# Nanobody design against the putative mRNA interferase YoeB

Target, YoeB from Bacteroidota: MGYGKFQITFTEKAITHLSFWQKSGNKVIIKKIEQLPESISNTPAEGIGKPELLKHELAGRYSRRISHEHRIVYRVDGDTVYILSLKGNY

Starting nanobody, the binder: EVQLVESGGGLVQAGGSLRLSCAASGSSSILRDEGWYRQAPGKQRVVVASIDILGKITYSNSVKGRFTISRDNAKNTVYLQMNSLKPEDTAVYYCWLKTLSGDLYWGQGTQVTVSS

Backbone model:
């Protein structure tokens, strides 16, 4: 199964978080991170990980749960989703 | 549980072109390294081209400028466009995929034969 109608792009910050998780060896988090981009690319506002539209200084961005402590944060611009963060709770 | 299926190999005259395809199933994540190796008769499997998890592309010196690797995430397929083929390119070409967690998968291989 290929990806959905939105293209996925990772920012420099998100790339450093990917490297962090890969080096950590945390298989649970790595597995969750592998699953999230496909869901986001199909339906950015709904799907796995309890998608939420963020407010205040983060307005216009979405988050989904990776774990209790960590979220994936992204924004949608046209037909592209920009993954902004894969670490930390916002 | 990723399965890889190569296609597009065959017999071609020197100077010709072929396009190899490698379709992946059982994985939908773009967070992976993937690429092509080749094995000539009696020789070890060697790297041809790769795309890493961040989208960085690397070619071996012997194919640089002649081969192009690309990825179509919508079709979950990686391609190898092979131009200006030489008899030295004759080999079984294998696609491979390495997940973010480090699991490595190989295709069955596809024969490319370049006649002079």
């Amino acid at each position: 199964m290929g990806y959905g109608k939105f293209q996925i792009t990772f920012t420099e910050k998100a790339i450093t978080h990917l490297s962090f998780w890969q080096k950590s060896g945390n298989k649970v988090i790595i597995k969750k991170i592998e699953q999230l981009p496909e869901s986001i690319s199909n339906t950015p506002a709904e799907g796995i990980g309890k998608p939420e539209l963020l407010k205040h200084e983060l307005a216009g961005r979405y988050s989904r749960r990776i774990s209790h402590e960590h979220r994936i944060v992204y924004r949608v611009d046209g037909d592209t989703v920009y993954i902004l963060s894969l670490k930390g709770n916002y | 549980e990723v399965q890889l299926v190569e296609s597009g190999g065959g017999l071609v005259q020197a100077g010709g072109s072929l396009r190899l395809s490698c379709a992946a199933s059982g994985s939908s994540s773009i967070l992976r390294d993937e690429g092509w190796y080749r094995q000539a008769p009696g020789k070890q499997r060697v790297v041809v081209a790769s795309i890493d998890i961040l989208g960085k592309i690397t070619y071996s010196n012997s194919v640089k400028g002649r081969f192009t690797i690309s990825r179509d995430n919508a079709k979950n397929t990686v391609y190898l466009q092979m131009n200006s083929l030489k008899p030295e390119d004759t080999a079984v070409y294998y696609c491979w995929l390495k997940t973010l967690s480090g699991d490595l998968y190989w295709g069955q291989g596809t024969q490319v034969t370049v006649s002079s």

The site combines a helical surface of the target (Ile15, Leu18, Gln22, Ile30, Ile33, Glu34) with strand residues Ile8 and Phe10 and the N-terminal loop around Tyr3. Numbering is sequential along each chain, not by an antibody scheme. Structures and outcomes alike are computed, not measured: each effect comes from comparing predicted interfaces. Mutations are always in the binder, and each mutant is built on and compared with the best design so far.

## The rim of the interface

The first mutant changes isoleucine 53 to leucine and lysine 56 to serine in CDR2, and threonine 99 to aspartate and glycine 102 to asparagine in CDR3. Of the old residues, only Thr99 reaches the target, grazing Glu34. The calculation strongly disfavors this mutant and finds no reliable pose. An aspartate beside the target's glutamate may be repelled, though no mutation is isolated.

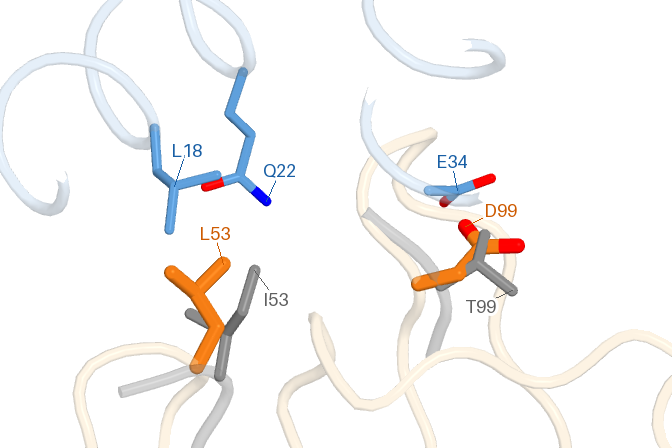
Threonine 99 to aspartate and isoleucine 53 to leucine, with old side chains gray, new ones orange, and target Leu18, Gln22 and Glu34 blue. Only one of the repeated predictions is pictured each time, with dashes for its possible hydrogen bonds; the text goes by what most predictions agree on, which may be fewer bonds.

Serine 28 to isoleucine replaces a CDR1 residue that hydrogen bonds to target Glu38. It scores level with the start, which is retained. Isoleucine only brushes Glu38, so that bond seems dispensable.

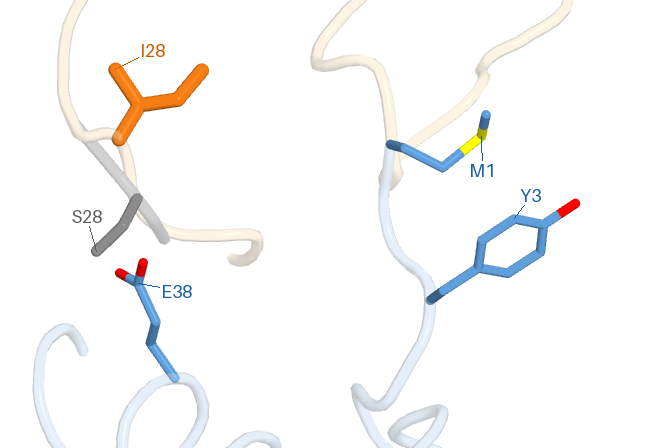
Serine 28 to isoleucine, with target Met1, Tyr3 and Glu38.

Serine 29 to histidine alters the neighboring residue, which rests against target Glu34 and hydrogen bonds to its backbone. The calculation has no preference, and serine stays. Histidine also packs against and bonds to Glu34. Binder Ile30 gains target Pro37 and binder Leu100 gains target Ile33, but the backbone bond from binder Ile30 to target Tyr3 disappears, perhaps offsetting them.

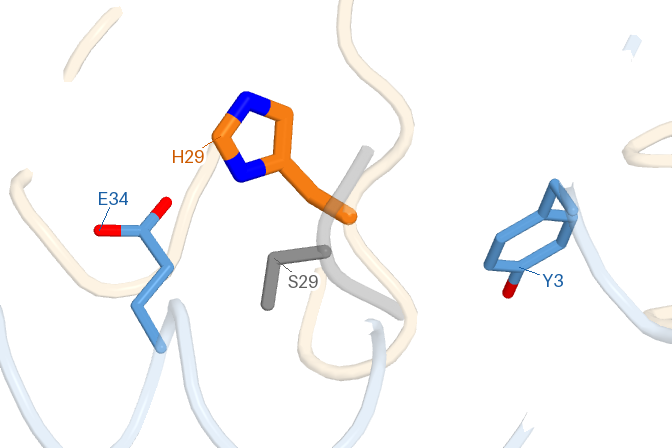
Serine 29 to histidine, with target Tyr3 and Glu34.

## The loops facing the helical surface

Serine 28 to isoleucine is now paired with isoleucine 53 to tyrosine. Ser28 bonds to target Glu38, while Ile53 has no lasting contact. The pair scores above the start, and both mutations are carried forward. Ile28 has no stable partner, but Tyr53 packs against target Leu18 and Gln22 and hydrogen bonds to Gln22. Binder Asp103 also forms a salt bridge with target Lys31. Since Ile28 alone is neutral, the gain probably comes from tyrosine, whose ring can reach surface that isoleucine cannot.

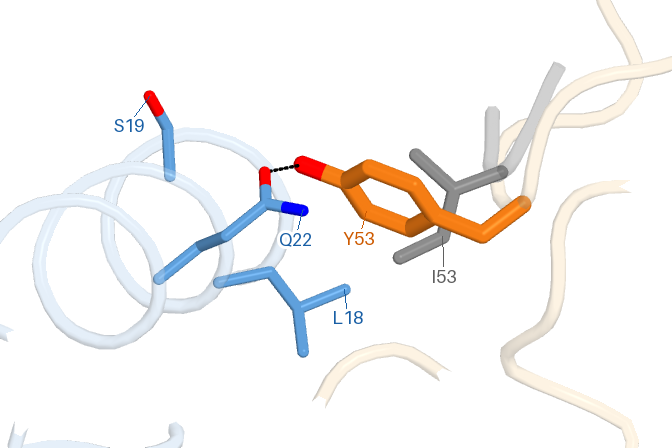
Isoleucine 53 to tyrosine, with target Leu18, Ser19 and Gln22.

Another mutant combines arginine 32 to phenylalanine, isoleucine 57 to threonine, threonine 99 to serine and leucine 104 to serine. Only Thr99 touches the target, lightly, at Glu34. The set is favored by the calculation and becomes the best design so far. Phe32 packs against target Glu34, Ser99 still grazes it, and the other two remain out of steady contact. Binder Leu100 gains a backbone bond to target Gln22, while the Asp103 salt bridge and a backbone bond from binder Ser101 to target Glu34 are lost. The ring may usefully cover the glutamate's nonpolar stem, but the credit cannot be divided here.

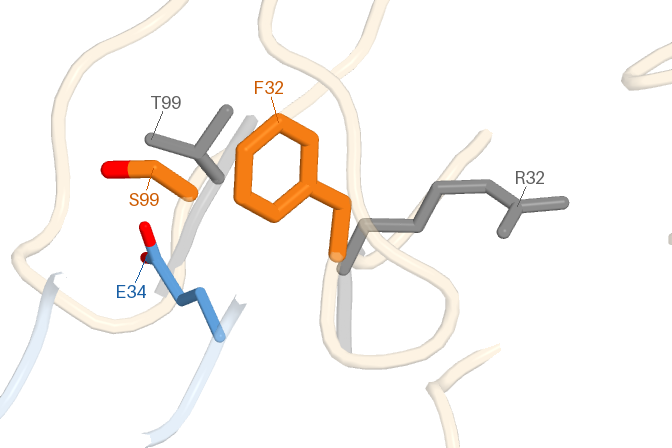
Arginine 32 to phenylalanine and threonine 99 to serine, with target Glu34.

Lysine 56 to serine, on its own, replaces a CDR2 residue with no regular target contact. It scores about the same and is not kept. Serine finds no partner either, so this mutation is an unlikely cause of the first mutant's drop.

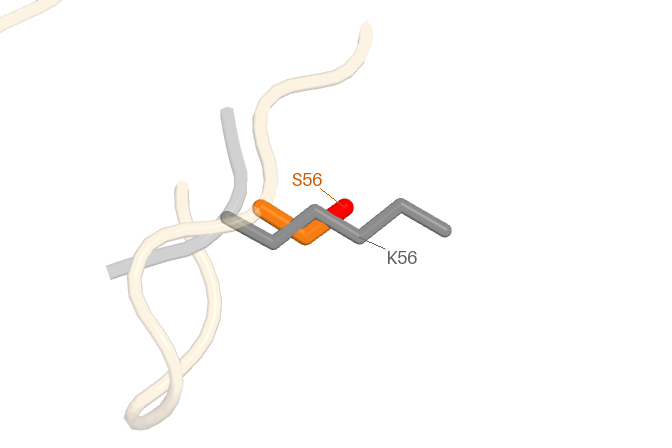
Lysine 56 to serine, with no target residue close enough to draw.

Phenylalanine 32 to isoleucine, tyrosine 53 to leucine, serine 99 to aspartate and leucine 100 to asparagine come together. On the target, Phe32 and Ser99 meet Glu34, and Tyr53 meets Leu18. Leu100 packs against target Gln22, Ile30 and Glu34, with backbone bonds to Gln22 and Glu34. The mutant scores far below the best design so far and cannot be placed with confidence. Losing both rings, making position 100 polar and adding an acid near target Glu34 could each contribute.

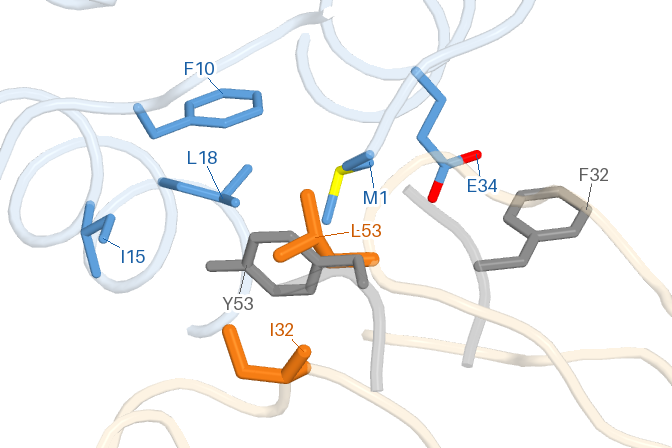
Tyrosine 53 to leucine and phenylalanine 32 to isoleucine, with target Met1, Phe10, Ile15, Leu18 and Glu34.

## The hydrophobic patch

In CDR1, isoleucine 30 to tyrosine accompanies leucine 31 to valine. Binder Ile30 lies on target Ile8 and Pro37, and Leu31 on target Phe10, Leu18, Ile33 and Pro37. The pair is heavily disfavored, with no dependable pose. Tyrosine may be too bulky for its place, or valine too short to fill leucine's.

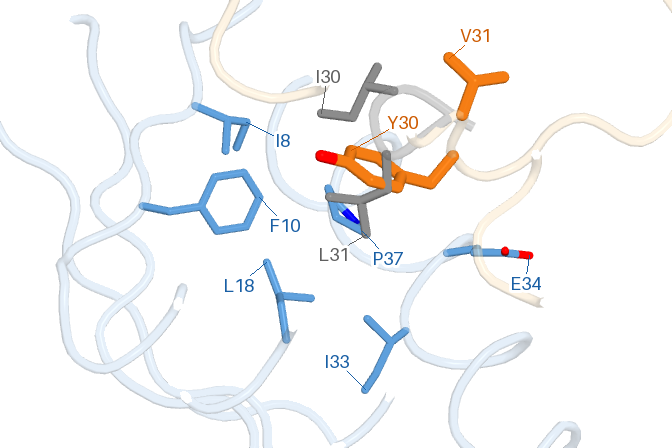
Isoleucine 30 to tyrosine and leucine 31 to valine, laid onto the earlier pose, with target Ile8, Phe10, Leu18, Ile33, Glu34 and Pro37.

The next mutant changes isoleucine 30 to arginine, phenylalanine 32 to leucine, leucine 54 to isoleucine and leucine 100 to isoleucine. On the target, these positions cover Ile8 and Pro37, Glu34, Ile15, and the Gln22–Ile30–Glu34 surface, respectively. It scores well below the best design so far, and its placement is uncertain. A charge on nonpolar surface is the obvious suspect, though the subtler shape changes may matter too.

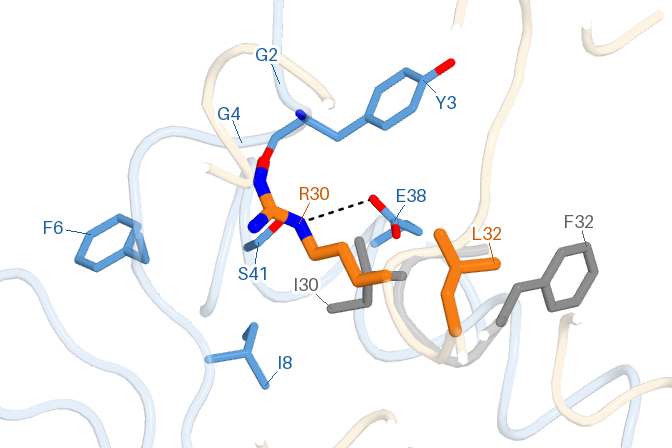
Isoleucine 30 to arginine and phenylalanine 32 to leucine, with target Gly2, Tyr3, Gly4, Phe6, Ile8, Glu38 and Ser41.

Leucine 31 to valine returns with phenylalanine 32 to glutamate, tyrosine 53 to asparagine and leucine 100 to phenylalanine. The old residues span the target's patch from Phe10 and Leu18 to Ile30 and Glu34. The calculation sharply disfavors the combination and settles on no pose. Smaller residues at 31 and 53 probably leave gaps, and binder Glu32 may repel target Glu34.

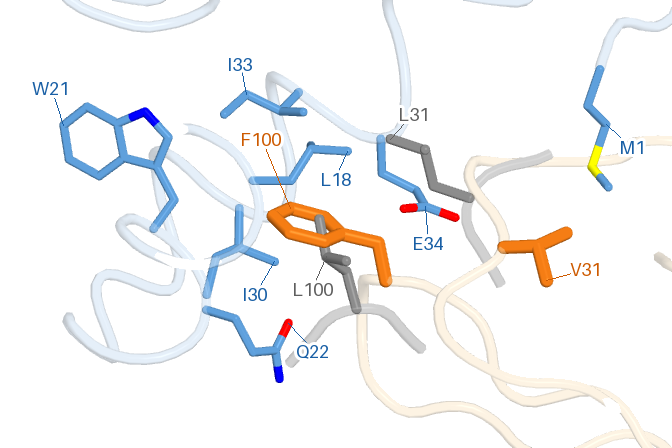
Leucine 100 to phenylalanine and leucine 31 to valine, with target Met1, Leu18, Trp21, Gln22, Ile30, Ile33 and Glu34.

In CDR2, tyrosine 53 to glutamine and leucine 54 to tyrosine replace the residues lying on target Leu18 and Ile15, respectively. This mutant also scores far lower and lacks a trustworthy pose. Moving the ring along by one position may uncover the first residue while crowding the second.

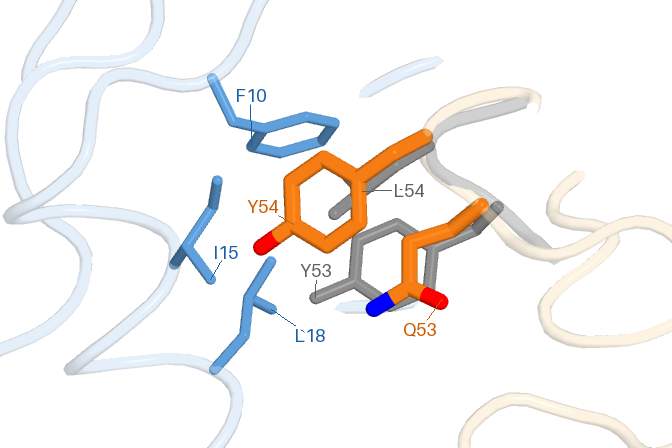
Tyrosine 53 to glutamine and leucine 54 to tyrosine, laid onto the earlier pose, with target Phe10, Ile15 and Leu18.

## In and around CDR1

Glutamate 34 to methionine changes the binder's own Glu34, which has no steady contact with the target. The mutation is favored and carried forward. Methionine makes no steady contact either, so contacts do not explain the gain. An indirect effect on the binder's loops or charge is possible.

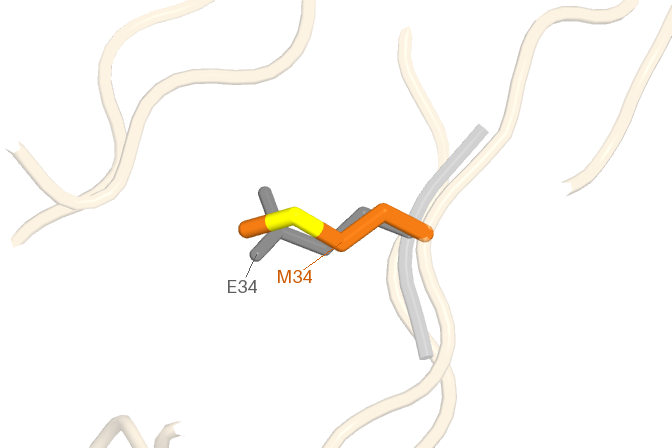
Binder glutamate 34 to methionine, with no target residue close enough to draw.

Serine 29 to histidine is combined with leucine 54 to tyrosine. Ser29 packs against target Glu34 and bonds to its backbone, and Leu54 lies on target Ile15. The result is far below the best design so far. The pose shifts: His29 keeps serine's contacts and adds target Gln35 and a bond to Glu38, while Tyr54 still meets target Ile15. Binder Ser101 regains its backbone bond to target Glu34, but binder Phe32, Tyr53 and Leu100 lose their respective contacts with target Glu34, Phe10 and, by backbone bond, Gln22. Histidine alone is neutral in the starting design, so the bulkier Tyr54 is the likelier cause.

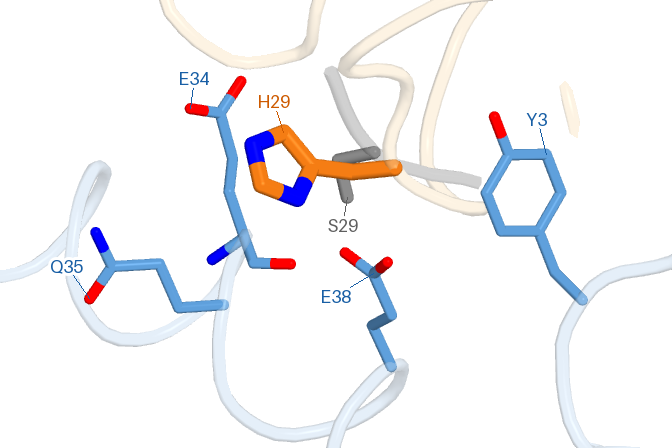
Serine 29 to histidine, with target Tyr3, Glu34, Gln35 and Glu38.

Serine 99 to threonine restores the starting residue at a position that just grazes target Glu34. It is strongly disfavored by the calculation. Threonine touches as lightly, and binder Ser101 again bonds to target Glu34, but binder Phe32 leaves that glutamate and Tyr53 leaves target Phe10. The extra methyl group may disturb how the loops fit together now that Phe32 is present.

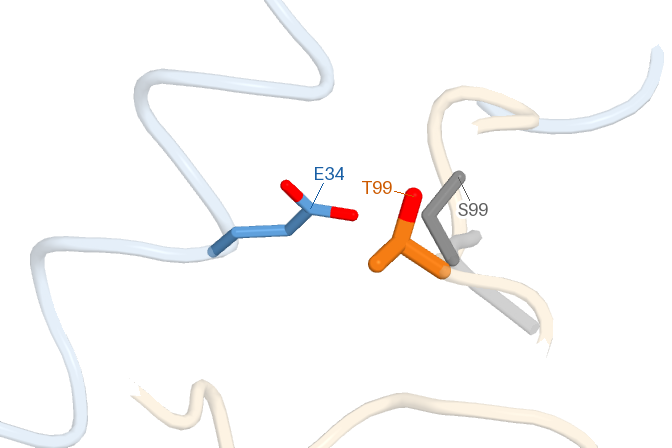
Serine 99 to threonine, with target Glu34.

Serine 29 to aspartate replaces the residue that packs against target Glu34 and bonds to its backbone. The mutant scores far below the best design so far, with no convincing pose. Since histidine is tolerated in the starting design, size is a less likely cause than negative charge near target Glu34 and Glu38.

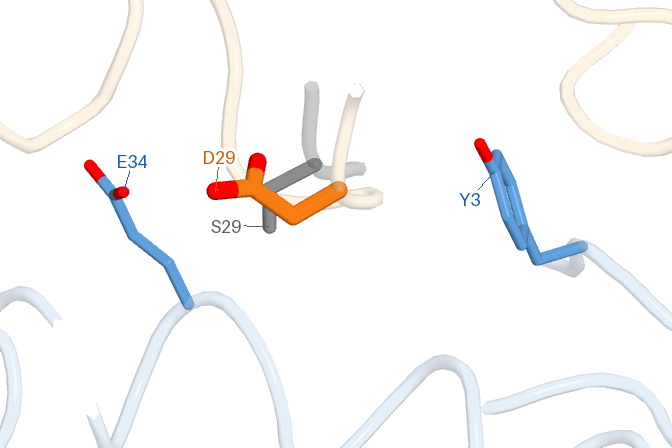
Serine 29 to aspartate, with target Tyr3 and Glu34.

## CDR1 and CDR3 together

One mutant brings isoleucine 30 to aspartate, phenylalanine 32 to serine, leucine 100 to tyrosine and serine 101 to tyrosine. Binder Ile30 covers target Tyr3, Ile8, Phe10 and Pro37, with a backbone bond to Tyr3. Phe32 rests on target Glu34, Leu100 on target Gln22, Ile30 and Glu34, and Ser101 on target Ile30. The calculation heavily disfavors it, leaving the pose unresolved. Burying aspartate would be costly, and the tyrosines may crowd the helical surface.

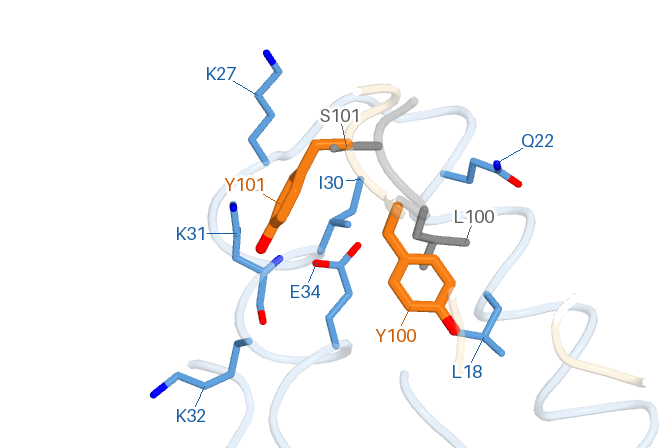
Leucine 100 to tyrosine and serine 101 to tyrosine, laid onto the earlier pose, with target Leu18, Gln22, Lys27, Ile30, Lys31, Lys32 and Glu34.

Serine 29 to asparagine, isoleucine 30 to threonine, leucine 31 to isoleucine and leucine 100 to phenylalanine are also tested together. The old residues hold the target's Tyr3, strand and helical surface, including Leu18 and Ile33 beneath binder Leu31. The mutant scores far below the best design so far. In a shifted pose, Asn29 loses the backbone bond to target Glu34. Thr30 gives up target Tyr3 and Phe10 and bonds to Glu38. Ile31 keeps target Phe10 and gains Pro37, but yields Leu18 and Ile33 to binder Phe100. Binder Ser99 and Ser101 bond to target Glu34, while Phe32 leaves it and Ser101 leaves target Ile30. The new polar bonds apparently cannot replace the original nonpolar fit.

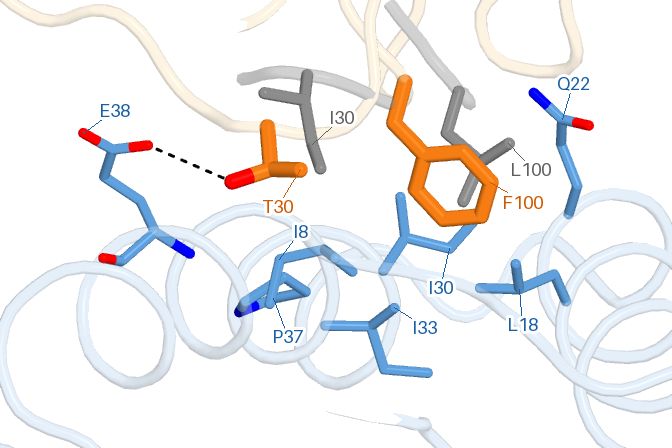
Leucine 100 to phenylalanine and isoleucine 30 to threonine, with target Ile8, Leu18, Gln22, Ile30, Ile33, Pro37 and Glu38.

## The whole complex

The best design overall carries Ile28, Phe32, Met34, Tyr53, Thr57, Ser99 and Ser104. It scores far above the start, with a confidently predicted interface in which binder framework residues Ala74 and Asn76 also hydrogen bond to the backbone of target Tyr3 and Met1, respectively.

Final sequence: EVQLVESGGGLVQAGGSLRLSCAASGSISILFDMGWYRQAPGKQRVVVASIDYLGKTTYSNSVKGRFTISRDNAKNTVYLQMNSLKPEDTAVYYCWLKSLSGDSYWGQGTQVTVSS

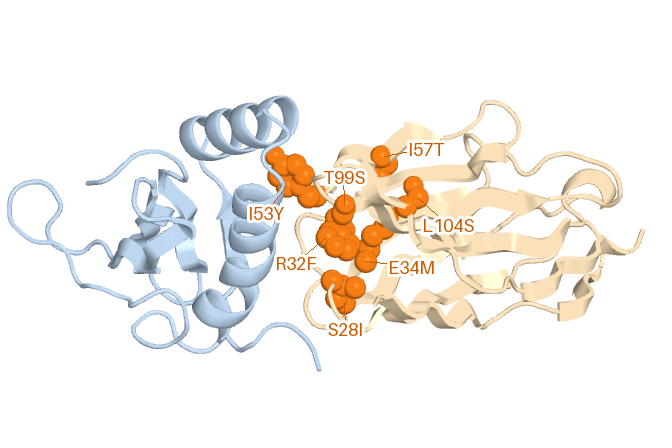
The final complex, with the target pale blue, the binder pale orange and side chains that differ from the start as orange spheres.

## What this target wants

The predictions favor closely fitted nonpolar side chains: binder Ile30 on target Tyr3, Ile8, Phe10 and Pro37; Leu31 on target Phe10, Leu18 and Ile33; Leu54 on target Ile15; and Leu100 on target Gln22, Ile30 and Glu34. Every mutant altering these positions is disfavored, though none changes one alone.

They also favor aromatic rings at binder 53, over target Phe10 and Leu18, and at 32, against target Glu34. In this setting binder 99 should be serine rather than threonine, and binder 34 methionine rather than glutamate. Position 29 suits a residue that can donate a hydrogen bond, while 28 and 56 tolerate the changes tried.

Avoid acidic residues near target Glu34, especially at binder 29, and be wary of charge on the hydrophobic patch or of trading its packing for extra hydrogen bonds.